# Reworking a nanobody loop against a PqqD family protein

The target is a PqqD family protein from an unclassified Brachybacterium.

Target sequence, possibly one domain of the protein: MRYRLKDLVHDEHEDGTMWVGALPHGPIVQVTGAGLLVMDAMLAAEGEPRDAAEITAFLRTMYEDLPVEAEGMIAEFLRELEQLGVVEQEH

Starting nanobody, numbered sequentially along the chain: EVQLVESGGGVVQPGGSLRLSCAASGSTYTRYSMAWYRQAPGKQRELVALIDPDGGIESADSVKGRFTISRVNAKDTVYLQMNSLRPEDTALYYCYMMVDLIAKRVLYWGQGTLVTVSS

A model of the two together, with the target as the first chain:
Amino acid sequence: MRYRLKDLVHDEHEDGTMWVGALPHGPIVQVTGAGLLVMDAMLAAEGEPRDAAEITAFLRTMYEDLPVEAEGMIAEFLRELEQLGVVEQEH
Amino acid sequence: EVQLVESGGGVVQPGGSLRLSCAASGSTYTRYSMAWYRQAPGKQRELVALIDPDGGIESADSVKGRFTISRVNAKDTVYLQMNSLRPEDTALYYCYMMVDLIAKRVLYWGQGTLVTVSS
């Protein structure tokens, strides 16, 4: 399943979190921890759709210690973001 | 789609009491925090009280001993019992739901219910 970021308001907070939402009605999604790495990969794609395998492969080129389960966790993270309206599916 | 509906606001005299309610609908979440925030005219929105999924409570110092937050998980409902109300408690009171998911936190809120404390 390939996804791209929607055109939403986002802001990087100085505590290392990113806020994404469709104001004024919400919801607002505060992305934390490893989710920030996924968001950076999606932003670096500049609107090109990516699936969990592509994002995982990209992150493994930058980080040696990704868990074996990383692709599955990224896939779940993206599904949750799609349900929240942060990303959209590409067919 | 999650919706939060606040109720129970109104006009009361100083020293009076009100009980606010907030019902969540459209939620499939099993673990989440609920909170009340308030916003007085010309002021920033502030936390009043929060209850976490395990029943842990935080309250603003300005309301400790006067306001009590509680929840009924089976109904996805949070309450705020407000006693010994003061004119400075006048504000629009918002219900929030806060959900921790994988590498993210999601915030939902309602449209608010107005509390006016005046003689």
């Amino acid at each position: 399943m390939r996804y791209r970021l929607k055109d939403l308001v986002h802001d990087e907070h100085e505590d290392g979190t990113m806020w994404v939402g469709a104001l004024p009605h919400g919801p607002i999604v505060q992305v934390t921890g490893a989710g920030l790495l996924v968001m950076d990969a999606m932003l670096a794609a500049e609107g090109e759709p990516r699936d969990a395998a592509e994002i995982t492969a990209f992150l493994r080129t930058m980080y040696e210690d990704l868990p074996v389960e990383a692709e599955g966790m990224i896939a779940e993270f993206l599904r949750e973001l799609e349900q929240l309206g942060v990303v959209e599916q590409e067919h | 789609e999650v919706q939060l509906v606040e109720s129970g606001g109104g006009v009361v005299q100083p020293g009076g009491s009100l009980r606010l309610s907030c019902a969540a609908s459209g939620s499939t979440y099993t673990r989440y925090s609920m909170a009340w925030y308030r916003q007085a005219p010309g002021k920033q929105r502030e936390l009043v009280a929060l209850i976490d999924p395990d029943g842990g409570i935080e309250s603003a110092d300005s309301v400790k001993g006067r306001f009590t937050i509680s929840r009924v998980n089976a109904k996805d409902t949070v309450y705020l019992q407000m006693n010994s109300l003061r004119p400075e408690d006048t504000a629009l009171y918002y219900c929030y739901m806060m959900v921790d998911l994988i590498a993210k936190r999601v915030l939902y809120w309602g449209q608010g219910t107005l509390v006016t404390v005046s003689s």

Every structure and every binding outcome below is a computer prediction, and none has been measured in the laboratory.

## 1. Positions 103 and 105

What happens when two residues of the binder's CDR3 loop change together, alanine 103 to tyrosine and arginine 105 to asparagine?

Result: The pair is predicted to impair binding severely, so the starting design remains the current lead. There, the binder's Ala103 lies against the target's Phe77 and shares a backbone-to-backbone hydrogen bond with Thr32, while Arg105 has a bond of the same kind with Gln30. With both substitutions in place, the model finds no placement it can trust. The new contacts therefore can't be read, and neither substitution can be singled out.

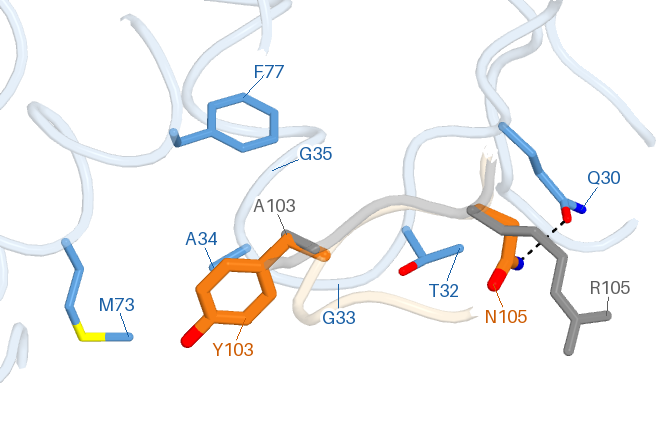
Close-up of alanine 103 to tyrosine and arginine 105 to asparagine, with the old side chains gray, the new ones orange and target residues including Gln30, Thr32 and Phe77 blue. In every panel, a dashed line is a polar contact in that particular model; some don't hold up in repeat predictions, and the text doesn't count them.

## 2. Positions 101 and 108

How does the design respond to leucine 101 to alanine and tyrosine 108 to glutamate, near opposite ends of CDR3?

Result: This step is predicted to be very harmful, and the current lead stays as it was. Leu101 normally rests on the target's Glu80, and Tyr108 covers Pro27. The changed binder has no reliable modelled position, so the fate of both contacts is unknown. One possible reason is that glutamate brings a negative charge to a spot where an aromatic ring had met a nonpolar proline, but the alanine may matter just as much.

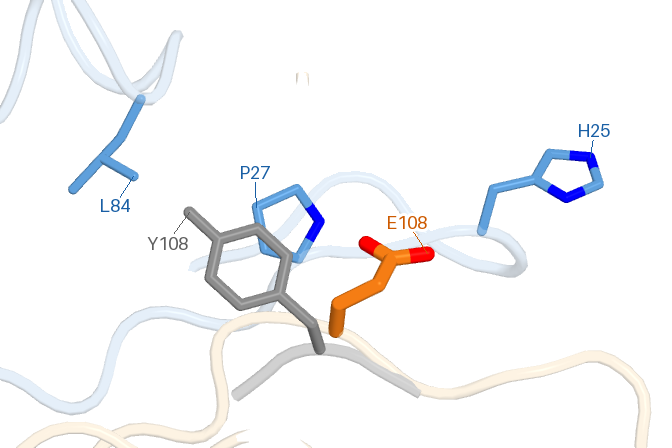
Close-up of tyrosine 108 to glutamate, laid onto the earlier design's pose, with target residues His25, Pro27 and Leu84.

## 3. Positions 101, 103 and 107

What do three CDR3 substitutions do as a set: leucine 101 to glycine, alanine 103 to tyrosine and leucine 107 to phenylalanine?

Result: Together they are predicted to improve binding, and all three carry forward into a new current lead. Gly101 keeps only a faint touch on Glu80. Tyr103 holds the hydrogen bond with Thr32 and the contact with Phe77, and adds Ala34, Gly35 and Met73. Phe107 stays against Trp19, keeps its backbone bond with Ile28, and now also presses on Ile28 and Gln30. Nearby, Lys104 gains contact with Glu80 and Leu84, while Trp109 lets go of Ile28. The likely benefit is that two larger aromatic side chains cover more of the target, though the set can't be split into separate credits.

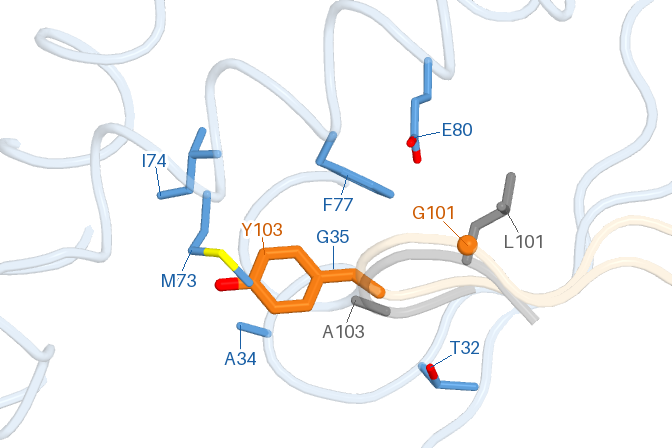
Close-up of alanine 103 to tyrosine and leucine 101 to glycine, with target residues including Thr32, Met73, Phe77 and Glu80.

## 4. Positions 101, 104 and 106

Can CDR3 take glycine 101 to leucine, lysine 104 to phenylalanine and valine 106 to leucine all at once?

Result: The trio is predicted to diminish binding by a large margin, and the current lead is kept. In that lead, Lys104 sits among Val29, Phe77, Glu80, Leu81 and Leu84 and forms a salt bridge with Glu80, while Val106 touches Pro27 and Leu84. The model can't place the altered loop with any certainty. With no contacts to compare and three substitutions made together, the cause remains unassigned.

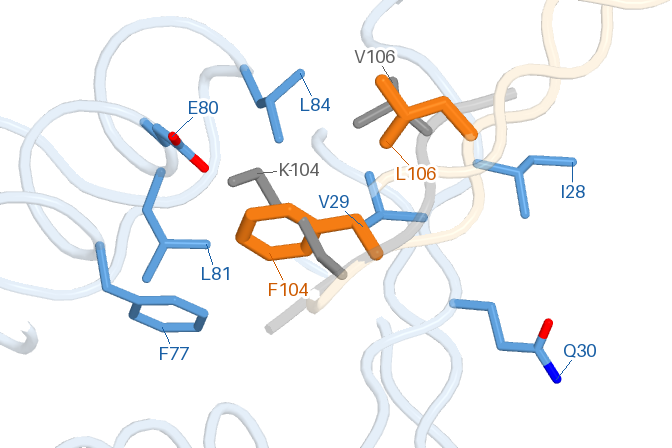
Close-up of lysine 104 to phenylalanine and valine 106 to leucine, with target residues including Val29, Phe77, Glu80 and Leu84.

## 5. Position 104

What does lysine 104 to methionine do on its own, in the middle of CDR3?

Result: This single substitution outperforms the current lead in silico and is carried forward. Met104 still lies against Val29, Phe77, Glu80 and Leu81, but the salt bridge with Glu80 is gone, and so is the contact with Leu84. The gain comes despite those losses. A plausible reading is that an uncharged, nonpolar side chain suits these mostly nonpolar neighbors better than a charged one. Because nothing else changes, the predicted improvement belongs to this position.

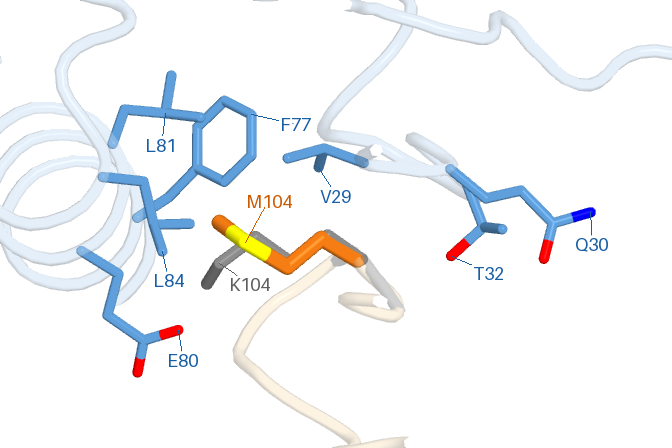
Close-up of lysine 104 to methionine, with target residues including Val29, Phe77, Glu80 and Leu81.

## 6. Positions 56 and 101

What follows from glycine 56 to asparagine, in the CDR2 loop, combined with glycine 101 to leucine in CDR3?

Result: The combination is expected to help, and both substitutions join the current lead. Position 56 has no steady contact with the target before or after. Leu101, the residue the starting design had here, settles against Glu80, where glycine had only a slight touch. Met104 gains Leu84, whereas Ile102 gives up both a backbone hydrogen bond to Glu80 and its packing there. Leucine's larger side chain may account for some of the gain, but the contacts reveal nothing about what asparagine contributes.

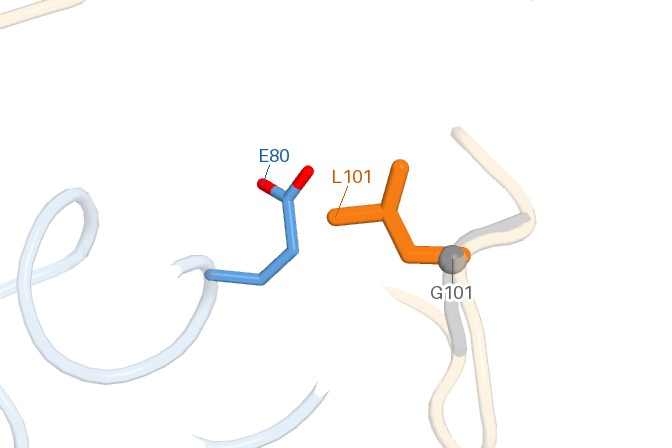
Close-up of glycine 101 to leucine, with target residue Glu80.

## 7. Positions 103, 104 and 106

How does the loop fare with tyrosine 103 to glycine, methionine 104 to tyrosine and valine 106 to proline?

Result: These substitutions are predicted to be highly damaging to binding, and the current lead is unchanged. Before them, Tyr103 covers Ala34, Gly35, Met73 and Phe77, Met104 lies among Val29, Phe77, Glu80, Leu81 and Leu84, and Val106 meets Pro27, Val29 and Leu84. The backbones of residues 103 and 104 also bond to Thr32. No dependable pose emerges afterward. Glycine has no side chain to replace tyrosine's coverage, which may contribute, but the three effects can't be separated.

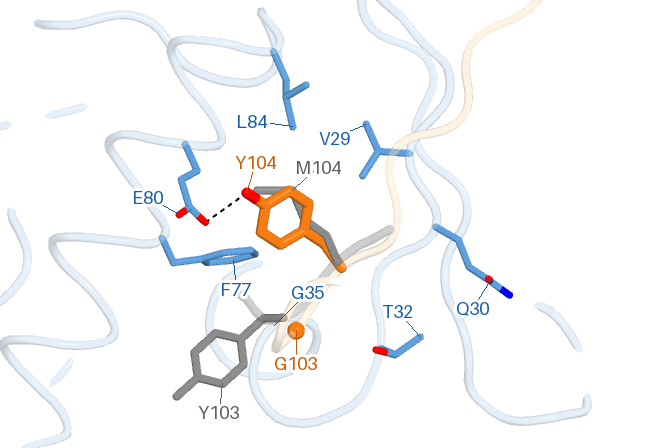
Close-up of methionine 104 to tyrosine and tyrosine 103 to glycine, with target residues including Val29, Thr32, Phe77 and Leu84.

## 8. Position 108

Is an aromatic side chain needed at the end of CDR3, or will tyrosine 108 to threonine serve as well?

Result: Threonine underperforms in silico, so Tyr108 stays in the current lead. The tyrosine rests on the target's Pro27, and threonine only grazes it. Trp109 picks up a contact with Ile28, which evidently doesn't make up the difference. The simplest inference is that threonine is too small to cover the proline. This is a single substitution, so the predicted loss can be placed here.

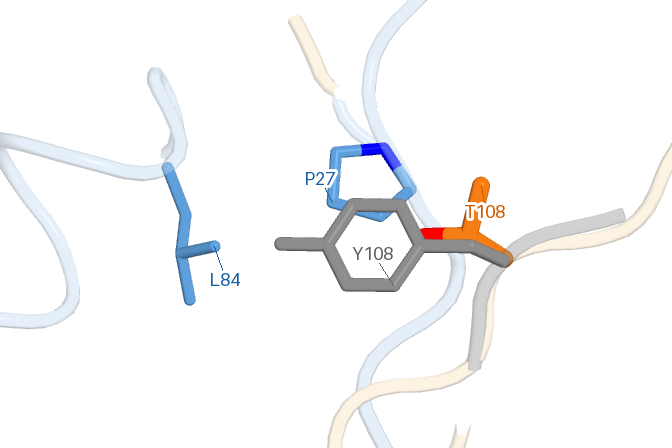
Close-up of tyrosine 108 to threonine, with target residues Pro27 and Leu84.

## 9. Positions 103 and 105

What if tyrosine 103 loses only its hydroxyl, becoming phenylalanine, while arginine 105 becomes glycine?

Result: The pair is predicted to impair binding, and the current lead holds. Phe103 touches the same four target residues as the tyrosine did, Ala34, Gly35, Met73 and Phe77, and keeps the backbone-to-backbone bond with Thr32. A second hydrogen bond from its backbone to Thr32 disappears. Gly105 retains the backbone bond with Gln30. That one lost bond may matter, yet the contacts are otherwise so alike that the cause stays uncertain.

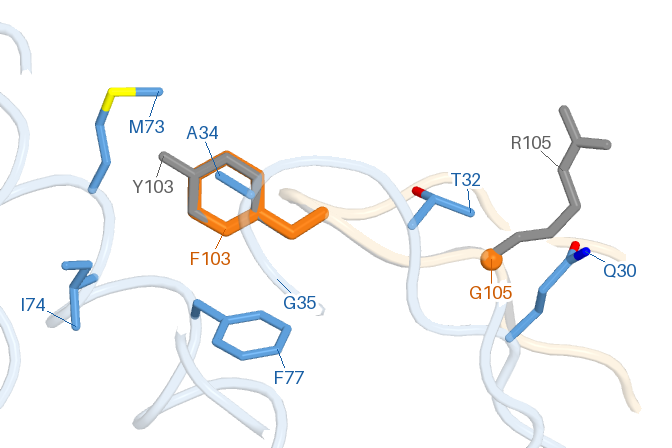
Close-up of tyrosine 103 to phenylalanine and arginine 105 to glycine, with target residues including Gln30, Thr32, Met73 and Phe77.

## 10. Position 101

Does leucine 101 to proline, a lone substitution in CDR3, alter the outcome?

Result: It does, and proline is expected to hurt; Leu101 is retained in the current lead. Both residues lie against the target's Glu80, and no other contact is seen to change. The contacts therefore don't explain the predicted loss. What the step does show is that reaching Glu80 isn't enough by itself to preserve the predicted binding.

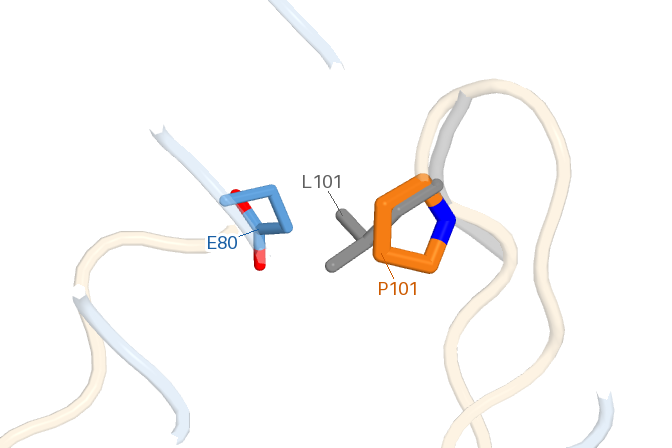
Close-up of leucine 101 to proline, with target residue Glu80.

## 11. Positions 105 and 107

Can valine stand in at two CDR3 positions, through arginine 105 to valine and phenylalanine 107 to valine?

Result: The double substitution is predicted to weaken binding greatly, and the current lead remains. Val105 keeps the backbone bond with Gln30, just as arginine had it. Val107 keeps its backbone bond with Ile28 but loses the side-chain contacts with Trp19 and Ile28. Valine is smaller than phenylalanine and has no aromatic ring, which probably explains that lost coverage. How much the change at 105 adds is unknown.

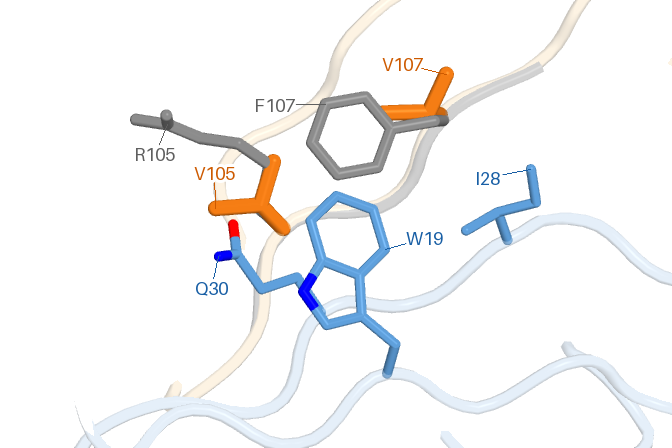
Close-up of phenylalanine 107 to valine and arginine 105 to valine, with target residues Trp19, Ile28 and Gln30.

## 12. Positions 103 and 105

How much does the loop depend on the side chain at 103 when tyrosine 103 becomes alanine and arginine 105 becomes lysine?

Result: This pair is predicted to be strongly harmful, leaving the current lead in place. Ala103 still touches Phe77 and keeps one backbone bond with Thr32, but Ala34, Gly35 and Met73 are uncovered and the second bond to Thr32 is lost. Neighbors shift too: Leu101 leaves Glu80, and Ile102 leaves Met73 and Phe77, while Phe107 gains Gln30. Lys105 holds the same backbone bond with Gln30. Alanine's small size is a reasonable suspect, though lysine was changed in the same step.

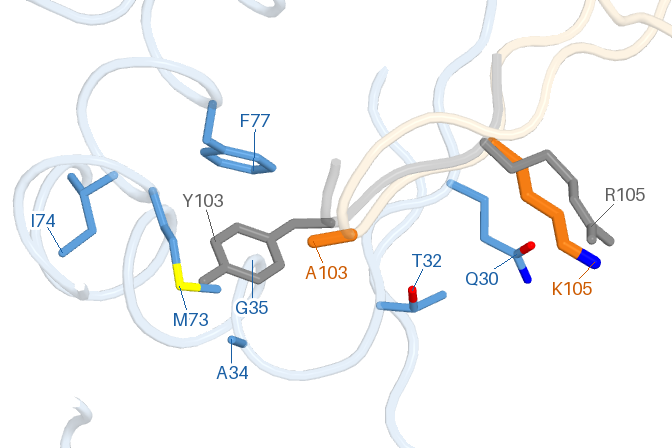
Close-up of tyrosine 103 to alanine and arginine 105 to lysine, with target residues including Gln30, Ala34, Met73 and Phe77.

## 13. Positions 29 and 108

What is the effect of tyrosine 29 to histidine, in the CDR1 loop, together with tyrosine 108 to leucine in CDR3?

Result: A large drop in binding is predicted, and the current lead is not replaced. Tyr29 makes only marginal contact with Leu84, and His29 makes an equally marginal one with Glu80. Leu108 still covers Pro27, as the tyrosine did. Such small differences don't account for so large a predicted loss, and the two substitutions can't be told apart.

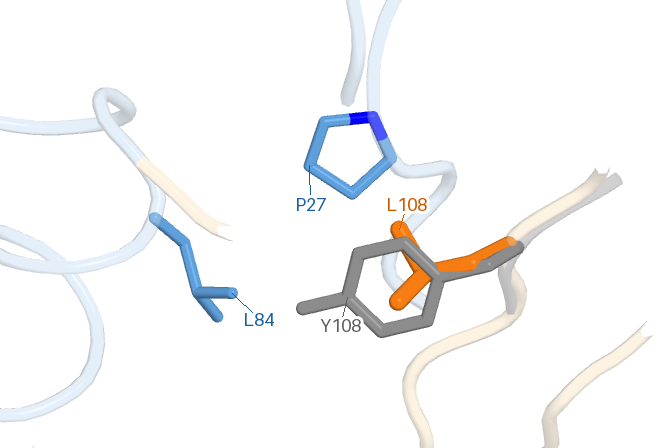
Close-up of tyrosine 108 to leucine, with target residues Pro27 and Leu84.

## 14. Positions 102, 103 and 108

Can CDR3 absorb isoleucine 102 to leucine, tyrosine 103 to histidine and tyrosine 108 to asparagine?

Result: The three together are predicted to be severely harmful, so none is adopted into the current lead. Ile102 had rested on Met73, Glu76 and Phe77; Leu102 has just a light touch on Phe77. His103 keeps both bonds with Thr32 and its side chain adds one to the backbone of Ala34, but it loses Met73. Asn108 hardly reaches Pro27, although Trp109 gains Ile28. The extra hydrogen bond doesn't offset the rest, perhaps because so much nonpolar contact is given up.

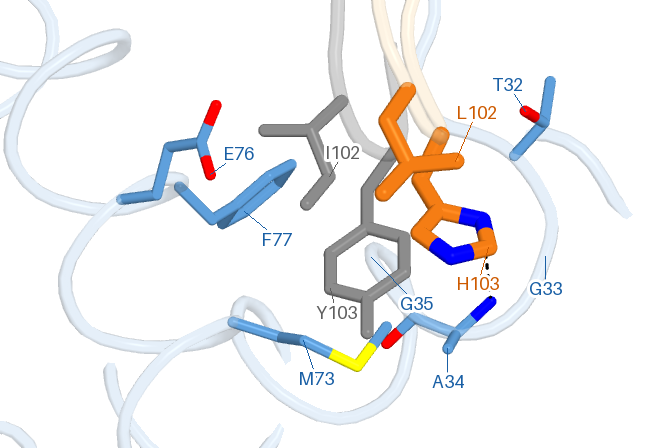
Close-up of tyrosine 103 to histidine and isoleucine 102 to leucine, with target residues including Thr32, Ala34, Met73 and Phe77.

## 15. Positions 103 and 107

What happens with tyrosine 103 to glycine and phenylalanine 107 to isoleucine?

Result: The pair underperforms the current lead in silico, which therefore stands. Gly103 keeps a single backbone bond with Thr32 and none of the tyrosine's packing. Ile107 stays against Trp19 and holds the backbone bond with Ile28, but no longer presses on Ile28. In addition, Ile102 loses Glu76 and Phe77, and Met104 loses Glu80. Missing side-chain coverage is the likely theme, shared between two positions.

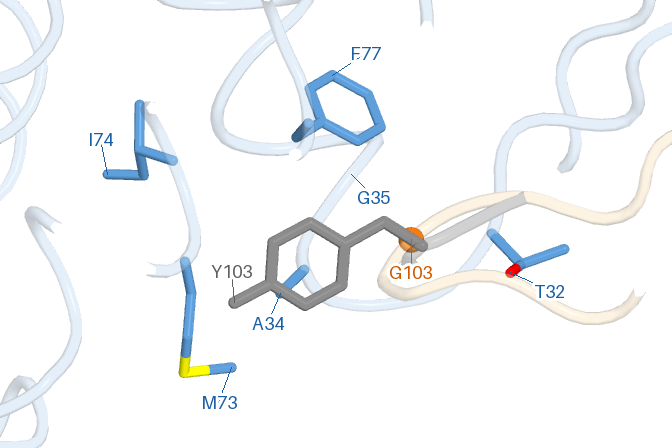
Close-up of tyrosine 103 to glycine, with target residues including Thr32, Ala34, Met73 and Phe77.

## 16. Positions 103 and 107

Does a bulkier nonpolar residue at 103 change the picture, with tyrosine 103 to leucine and again phenylalanine 107 to isoleucine?

Result: Binding is still predicted to be diminished, and the current lead is kept. Leu103 touches Ala34, Gly35, Met73 and Phe77, just as tyrosine does, but both backbone bonds with Thr32 are absent. Ile107 again gives up its packing on Ile28, and Met104 loses Leu84. The lost hydrogen bonds may be part of the reason, but the change at 107 prevents a firm assignment.

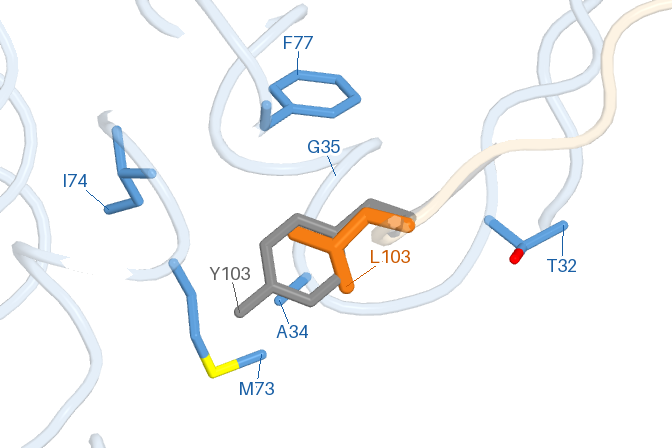
Close-up of tyrosine 103 to leucine, with target residues including Thr32, Ala34, Met73 and Phe77.

## 17. Positions 104 and 107

How do two close relatives perform, methionine 104 to leucine and phenylalanine 107 to tyrosine?

Result: Despite the resemblance, they are predicted to impair binding severely, and the current lead stays. Leu104 keeps Val29, Phe77 and Leu81 and gains Val31, but loses Glu80, Leu84 and the backbone bond to Thr32. Tyr107 preserves all of phenylalanine's contacts and adds a hydrogen bond to Gln30. The visible losses thus lie at 104, which makes it the likelier source, though not a proven one.

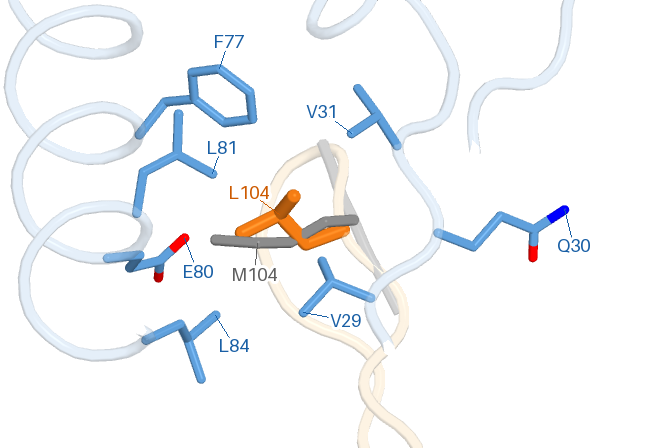
Close-up of methionine 104 to leucine, with target residues including Val29, Val31, Glu80 and Leu84.

## The final design

The overall best is the lead from step 6. It differs from the start by glycine 56 to asparagine, alanine 103 to tyrosine, lysine 104 to methionine and leucine 107 to phenylalanine. It is predicted to bind far better than the start, with moderate confidence in the modelled interface.

Final nanobody: EVQLVESGGGVVQPGGSLRLSCAASGSTYTRYSMAWYRQAPGKQRELVALIDPDGNIESADSVKGRFTISRVNAKDTVYLQMNSLRPEDTALYYCYMMVDLIYMRVFYWGQGTLVTVSS

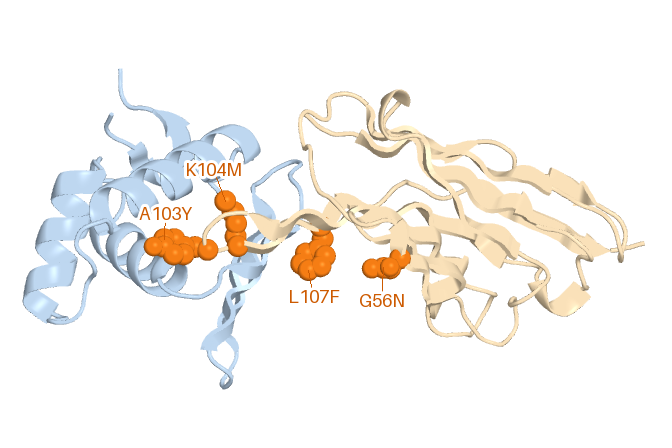
The whole final complex, with the target pale blue, the binder pale orange and the side chains that differ from the start shown as orange spheres.

## What this target wants from a binder

The predictions favor a CDR3 that lays mostly nonpolar side chains along the target from Glu80 to Pro27, while its backbone bonds with Thr32, Gln30 and Ile28.

Position 104 offers the clearest lesson: methionine is favored over lysine among Val29, Phe77, Leu81 and Leu84, even at the cost of a salt bridge. Leucine, phenylalanine and tyrosine there appear only in losing combinations. At 108, tyrosine over Pro27 is favored over threonine, and asparagine, leucine and glutamate also fail, though always in company. At 101, leucine is favored over proline for reasons the contacts don't show; glycine once formed part of an improving set.

Other preferences are less certain. Tyrosine at 103 combines broad coverage of Ala34, Gly35, Met73 and Phe77 with backbone bonds to Thr32, and no replacement tried in the later leads does better. Phenylalanine at 107 suits Trp19 and Ile28, while valine, isoleucine and tyrosine occur only in losing pairs. Isoleucine at 102 and valine at 106 are also best left alone, since every combination that alters them is predicted to fare much worse.

Arg105 bonds to Gln30 through its backbone, and that bond survives glycine, valine and lysine. Every combination that changes it still loses, so arginine is the cautious choice. Asparagine at 56 arrives with an improvement but without a steady contact, so its value is unresolved.

What the predictions advise against is shrinking the side chains at 103 and 107, trimming 108, and judging a substitution by its contacts alone, since steps 10 and 13 lose predicted binding with their main contacts intact.